# Mutating a minibinder against a Pseudomonas ferric uptake regulator family protein

The target is a ferric uptake regulator family protein from Pseudomonas.

Target sequence: MTQSRASEPARRILAHAGLRTSLPRLVVLSAFHEQDAYTVEELYQRLREPTNSITQACVQSTLRSLGRSGVLVRDAQRRYRLAPSFAMALGEEGEARRLQ

Starting binder sequence: SVEEELKALYQKVRADPNSKEAVKNFIDKLVEIAANENQYTASTLRFVAETTKKVIDLLKAAGNPKLEKSLKLLKIIYSHFKHVHADQAIKENQ

This is the structural model for those sequences.
């Protein structure tokens, strides 16, 4: 049960945006905290490991899709971050868990 | 079958929970299954989720810091398959 909660905020973000969940979307979104911002290459480097086969092309496609949907916003330096409304929701969720 | 293939990969992780190769092969298979998930029954997807949890538990018990990112990824994958098999079960009852 507790292991499955690692992607719960990402799943709720996708649901609010009206997006179908997919593993690439969950993996990519789960890397973002409220203030995180990444280029495609930076996020790929953060996610790549000898123990997975995640490709830069897959990361790029997923980030572009999430940017087009408004879940992520991209700045002039091509860094993606959570749109403000979703970043705020993520912070409120973390606070609620601490008050439990 | 996909269940037999996944079980064989699980057994290799069980034999050595510190093997990066065994963990990689298991994760790669999960990613492949997720990419084609609508081809599988709810029963098969449930088996996939349950087997993933077993691997998660093995890695947690081993406590190998070199596999912490793999463990984090497996938890995300597990959450995904728990949701997907429930959705598939609903479709099968319609």
């Amino acid at each position: 049960m507790t292991q499955s909660r690692a992607s719960e905020p990402a799943r709720r973000i996708l649901a609010h945006a009206g997006l179908r969940t997919s593993l690439p979307r969950l993996v990519v979104l789960s890397a973002f905290h409220e203030q995180d911002a990444y280029t495609v290459e930076e996020l790929y480097q953060r996610l790549r490991e000898p123990t997975n086969s995640i490709t830069q092309a897959c990361v790029q496609s997923t980030l572009r899709s999430l940017g087009r949907s408004g879940v992520l916003v991209r700045d002039a330096q091509r860094r993606y971050r959570l749109a403000p409304s979703f970043a705020m929701a993520l912070g409120e969720e973390g606070e609620a868990r601490r008050l439990q | 079958s996909v269940e037999e293939e996944l079980k064989a990969l699980y057994q290799k992780v069980r034999a050595d929970p510190n093997s990066k190769e065994a963990v990689k092969n298991f994760i790669d298979k999960l990613v492949e299954i997720a990419a084609n998930e609508n081809q599988y029954t709810a029963s098969t997807l449930r088996f996939v989720a349950e087997t993933t949890k077993k691997v998660i538990d093995l890695l947690k018990a081993a406590g190998n810091p070199k596999l912490e990112k793999s463990l984090k990824l497996l938890k995300i994958i597990y959450s995904h398959f728990k949701h997907v098999h429930a959705d598939q079960a609903i479709k099968e009852n319609q």

All structures and binding outcomes here come from computation rather than measurement.

## 1. I27N and K69H

The first candidate pairs I27N in binder helix 2 with K69H in helix 4, and the calculation disfavors it against the starting design. Originally, binder Ile27 grazes target Thr51 and Asn52, while binder Lys69 rests against target Glu49. The mutant cannot be placed confidently, so its contacts are unknown. Losing a positive charge beside Glu49 may hurt, but so may making position 27 polar.

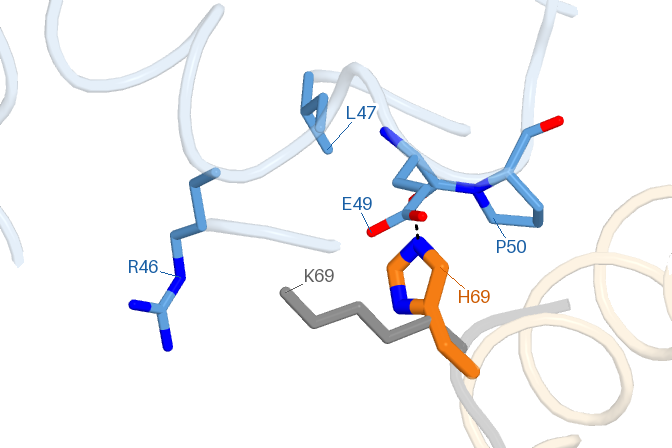
K69H is shown near target Arg46, Glu49 and Pro50, with the old side chain gray, the new one orange and target residues blue. The close-ups each come from a single predicted structure, whose polar contacts are dashed; the discussion ignores those that don't recur across predictions.

## 2. D28K and S79K

D28K with S79K is strongly disfavored. In the starting design, binder Asp28 on helix 2 hydrogen-bonds to target Ser53, and binder Ser79 on helix 4 to target Ser7 and Arg11. No reliable complex emerges with the lysines. Their charged side chains cannot accept hydrogen bonds, and Lys79 might also repel Arg11.

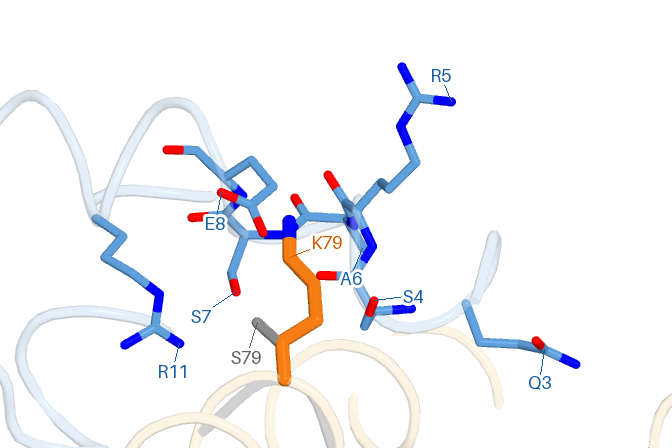
S79K is overlaid on the earlier design's pose, beside target Ser7, Glu8 and Arg11.

## 3. I56L and D57L

The calculation is indifferent to I56L and D57L. Both lie in binder helix 3, with no lasting target contact before or after, which probably explains why even removing a charge matters so little. The starting design remains the running best.

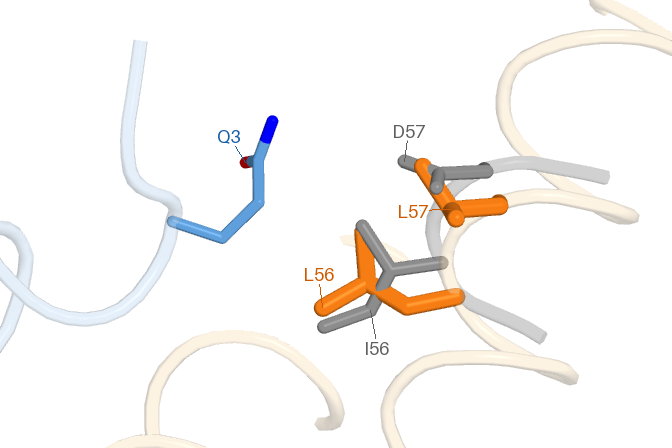
I56L and D57L appear with target Gln3.

## 4. A34V and K75G

Combining A34V and K75G gives a disfavored candidate. Binder Ala34 on helix 2 sits against target Leu23, and binder Lys75 on helix 4 only brushes target Ser4. The mutant's placement is uncertain. Branched valine could crowd Leu23, while flexible glycine could destabilize helix 4.

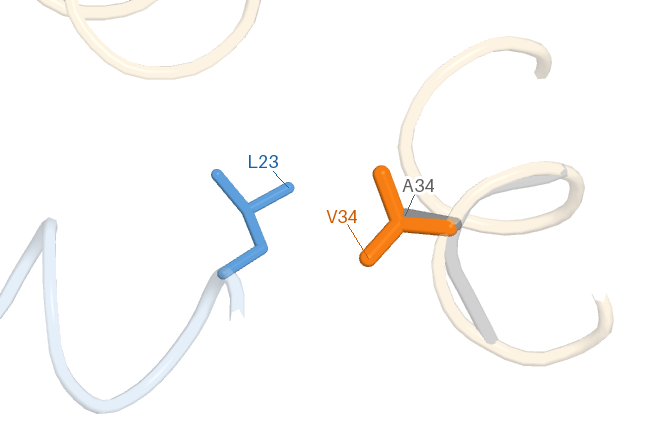
A34V is laid onto the earlier design's pose, next to target Leu23.

## 5. K60L and S79Y

K60L with S79Y is neither favored nor disfavored, and neither mutation is kept. Binder position 60, in helix 3, makes no steady contact as either residue. Binder Tyr79 trades serine's hydrogen bonds for packing against target Ser7, Glu8, Arg11 and Leu26, and binder His83 loses its hydrogen bond to Arg11. A large ring evidently fits, but its packing may only offset the lost polar contacts.

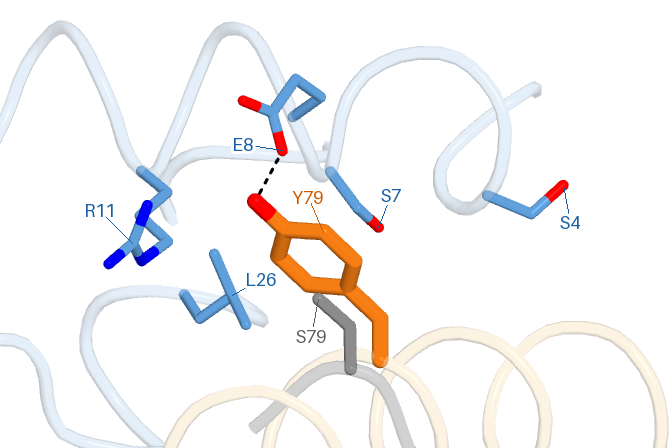
S79Y is shown among target Ser7, Glu8, Arg11 and Leu26.

## 6. K75I and S79E

K75I with S79E is favored by the calculation and becomes the running best. Binder Ile75 leans on target Gln3, where lysine only skimmed Ser4. Binder Glu79 retains a hydrogen bond to target Ser7, gives up serine's bond to Arg11, and hydrogen-bonds to the target backbone at Ser4, Arg5, Ala6 and Ser7.

This stretch leads into a target helix. Backbone NH groups at a helix's start lack their usual partners, so a carboxylate is a natural match. That plausibly explains the gain, although Ile75 may also contribute.

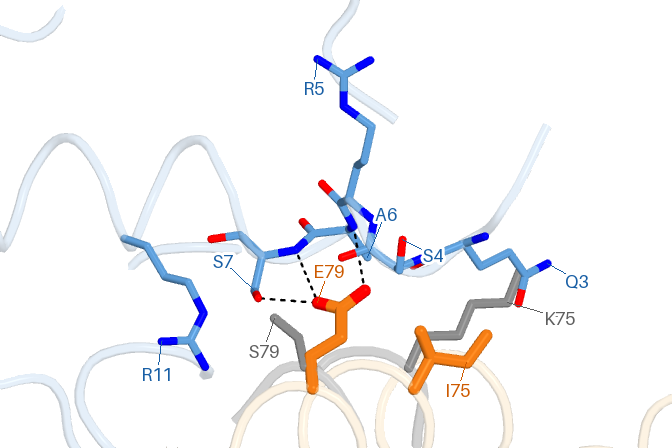
S79E and K75I are drawn with target Gln3 through Ser7 and Arg11.

## 7. K20H and I27Y

Adding K20H and I27Y, both in binder helix 2, leaves the prediction about level with the running best. His20 lies against target Thr51 as lysine did, and Tyr27 turns a glancing contact with target Asn52 into fuller packing. Binder Ile76 also settles against target Leu26. The contacts do not explain why this extra packing brings no gain, and the mutations are dropped.

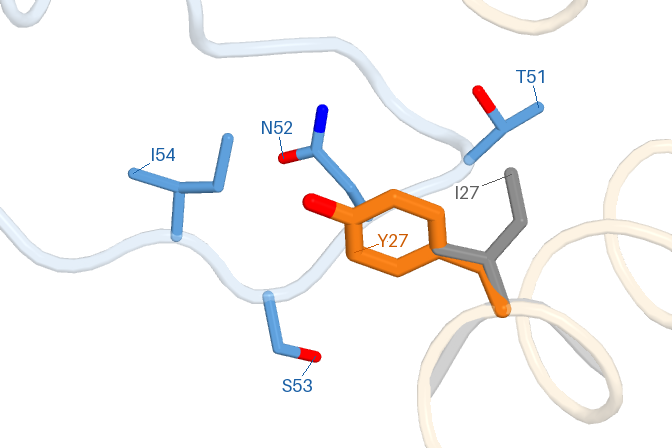
I27Y appears beside target Thr51, Asn52, Ser53 and Ile54.

## 8. A34Y and I76V

The candidate with A34Y and I76V is heavily disfavored and has no dependable bound model. Tyrosine may be too bulky where binder Ala34 meets target Leu23. Binder Ile76 lightly touches target Ser7, Leu23, Leu26, Val27 and Ser30, and the shorter valine might fall out of reach.

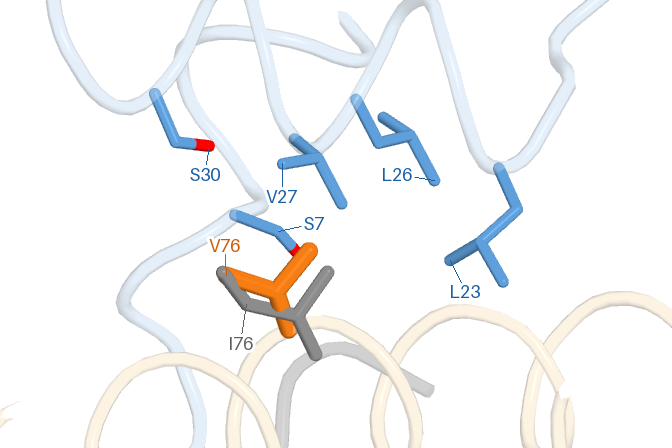
I76V is shown with target Leu23, Leu26, Val27 and Ser30.

## 9. I27S and E79R

Given I27S and E79R, the calculation strongly disfavors the result and finds no convincing arrangement. Arginine at binder position 79 cannot accept the target backbone's hydrogen bonds as glutamate does, and it could repel target Arg11, as suspected for lysine. Shrinking binder Ile27 near target Thr51 and Asn52 may add to the cost.

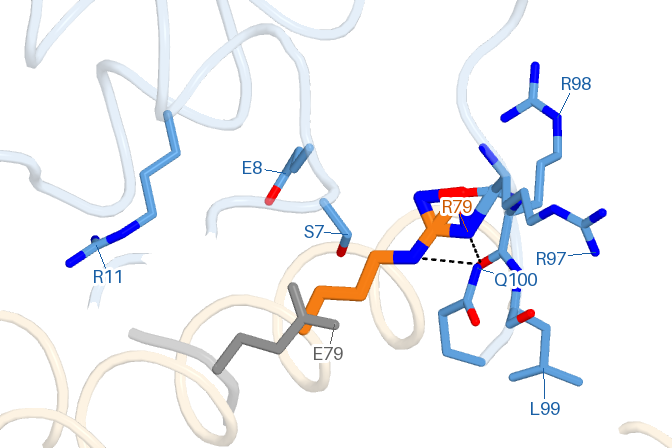
E79R is drawn with target Ser7, Glu8, Arg11 and Arg97 through Gln100.

## 10. I75K and E79Q

I75K together with E79Q is disfavored, and its binding geometry is unresolved. The first mutation removes the binder isoleucine that meets target Gln3. The second keeps glutamate's shape without its charge, which is expected to weaken hydrogen bonds to the target backbone. Because both positions again change together, their contributions cannot be separated.

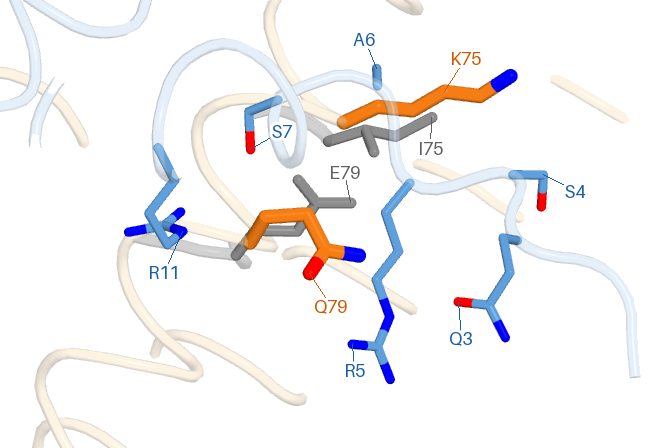
E79Q and I75K appear with target Gln3 through Ser7 and Arg11.

## 11. K20H and K69L

K20H plus K69L is strongly disfavored. In the running best, binder Lys20 touches target Thr51, and binder Lys69 forms a salt bridge with target Glu49. The mutant yields no trustworthy complex. Since K20H is tolerated alongside I27Y in candidate 7, suspicion falls mainly on leucine, which cannot pair with Glu49's charge.

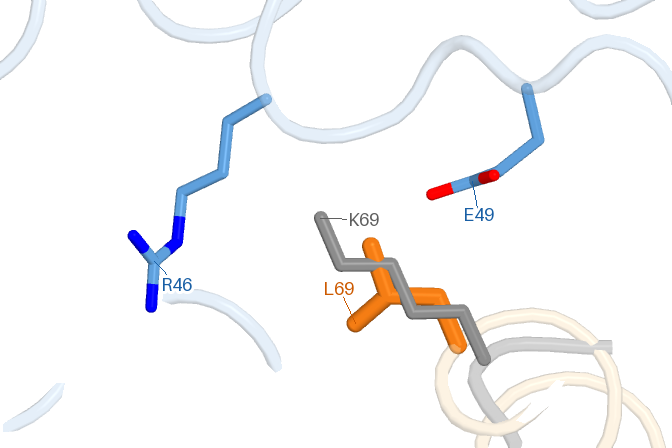
K69L is shown near target Arg46 and Glu49.

## 12. K20I and H80E

With K20I and H80E, the design is disfavored by a wide margin. Binder His80 on helix 4 nestles against target Ser22, Leu23 and Leu26, a largely nonpolar patch where burying a carboxylate should be costly. Replacing binder Lys20 beside target Thr51 may matter too. Without a credible model of the mutant complex, both ideas remain inferences.

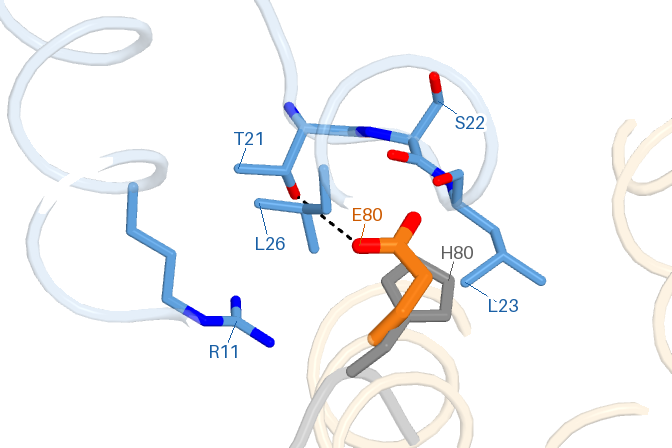
H80E appears among target Arg11, Ser22, Leu23 and Leu26.

## 13. A34R and I75K

A34R and I75K produce a heavily disfavored candidate whose position on the target is unclear. Arginine puts a long, charged side chain where binder Ala34 meets target Leu23, while binder Ile75, which touches target Gln3, reverts to lysine. Valine, tyrosine and arginine at position 34 all appear in disfavored candidates, suggesting limited room, though each comes with a second mutation.

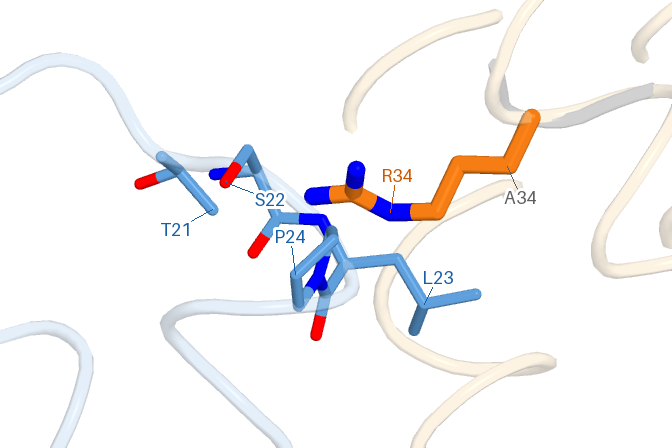
A34R is superimposed on the earlier design's pose, near target Thr21 through Pro24.

## 14. V23Q and H80V

The pair V23Q and H80V is strongly disfavored, with no well-defined binding mode. Binder Val23 on helix 2 makes only a faint contact with target Thr51, so losing binder His80 seems the likelier cause. Valine is nonpolar, but it may be too short to cover target Ser22, Leu23 and Leu26 as the ring does.

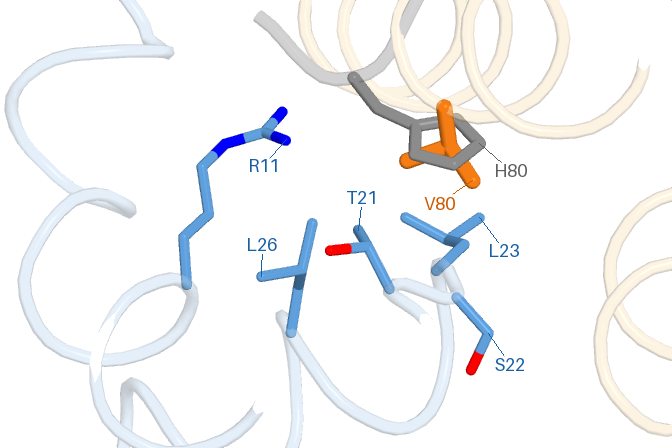
H80V is drawn with target Ser22, Leu23 and Leu26.

## 15. S70H and I90K

S70H and I90K, both in binder helix 4, are strongly favored together and are carried forward in the running best. Ser70 hydrogen-bonds to target Thr51, whereas His70 lies against target Glu49 and Pro50. Position 90 has no persistent target contact either way.

Nearby contacts rearrange. Binder Lys20 leaves target Thr51 for a salt bridge with Glu49. Binder Lys24 exchanges its hydrogen bond to target Ser53 for one to the Arg48 backbone and also meets Pro50, while binder Lys69 loses its packing against Glu49. Aromatic rings often sit well against proline, so His70 may seat this target loop better, but an indirect effect of I90K cannot be excluded.

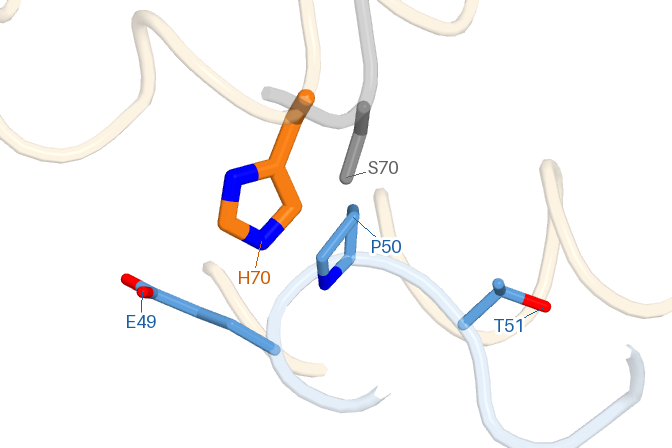
S70H is shown beside target Glu49, Pro50 and Thr51.

## 16. V31N and H80D

V31N with H80D is strongly disfavored against the new running best, and the binder cannot be positioned reliably. Binder Val31 on helix 2 rests on target Ser53 and Ile54, and binder His80 on target Ser22, Leu23 and Leu26. Both mutations put short, very polar side chains against partly hydrophobic surfaces, probably sacrificing packing.

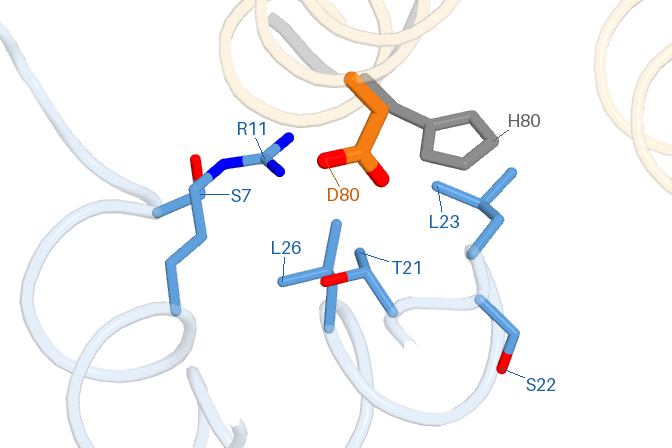
H80D is overlaid on the earlier design's pose, with target Arg11, Ser22, Leu23 and Leu26.

## The final design and what the predictions favor

The overall best is candidate 15, which carries S70H, K75I, S79E and I90K. The calculation strongly favors it over the start and models its interface with confidence.

Final binder sequence: SVEEELKALYQKVRADPNSKEAVKNFIDKLVEIAANENQYTASTLRFVAETTKKVIDLLKAAGNPKLEKHLKLLIIIYEHFKHVHADQAKKENQ

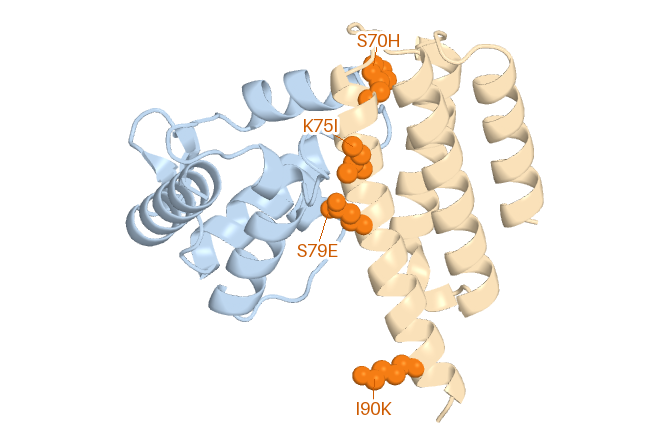
The whole final complex shows the target in pale blue, the binder in pale orange and side chains that differ from the start as orange spheres.

The predictions favor a binder whose helices 2 and 4 engage three target regions. Near the target's N-terminus, they favor a hydrogen-bond acceptor at binder position 79, with glutamate reaching the Ala6 and Ser7 backbone in the final model, while binder His83 hydrogen-bonds to target Arg11. Glutamate's gain comes jointly with binder Ile75.

At the hydrophobic patch of target Leu23, Leu26 and Val27, the favored design presents a small Ala34, nonpolar Leu73, Ile76 and Ile77, and the His80 ring.

Along target Arg48 through Ile54, it offers Lys20 and Lys69 to pair with Glu49, His70 and Ile27 to cover Pro50, Lys24 and Asp28 for hydrogen bonds, and nonpolar Val31 against Ile54.

Because every candidate changes two residues, the cautions are inferences. The predictions argue against positive charge at binder position 79, bulk at 34, acidic or small side chains at 80, and loss of the lysine at 69. The mutations tried in helix 3 bring no predicted benefit.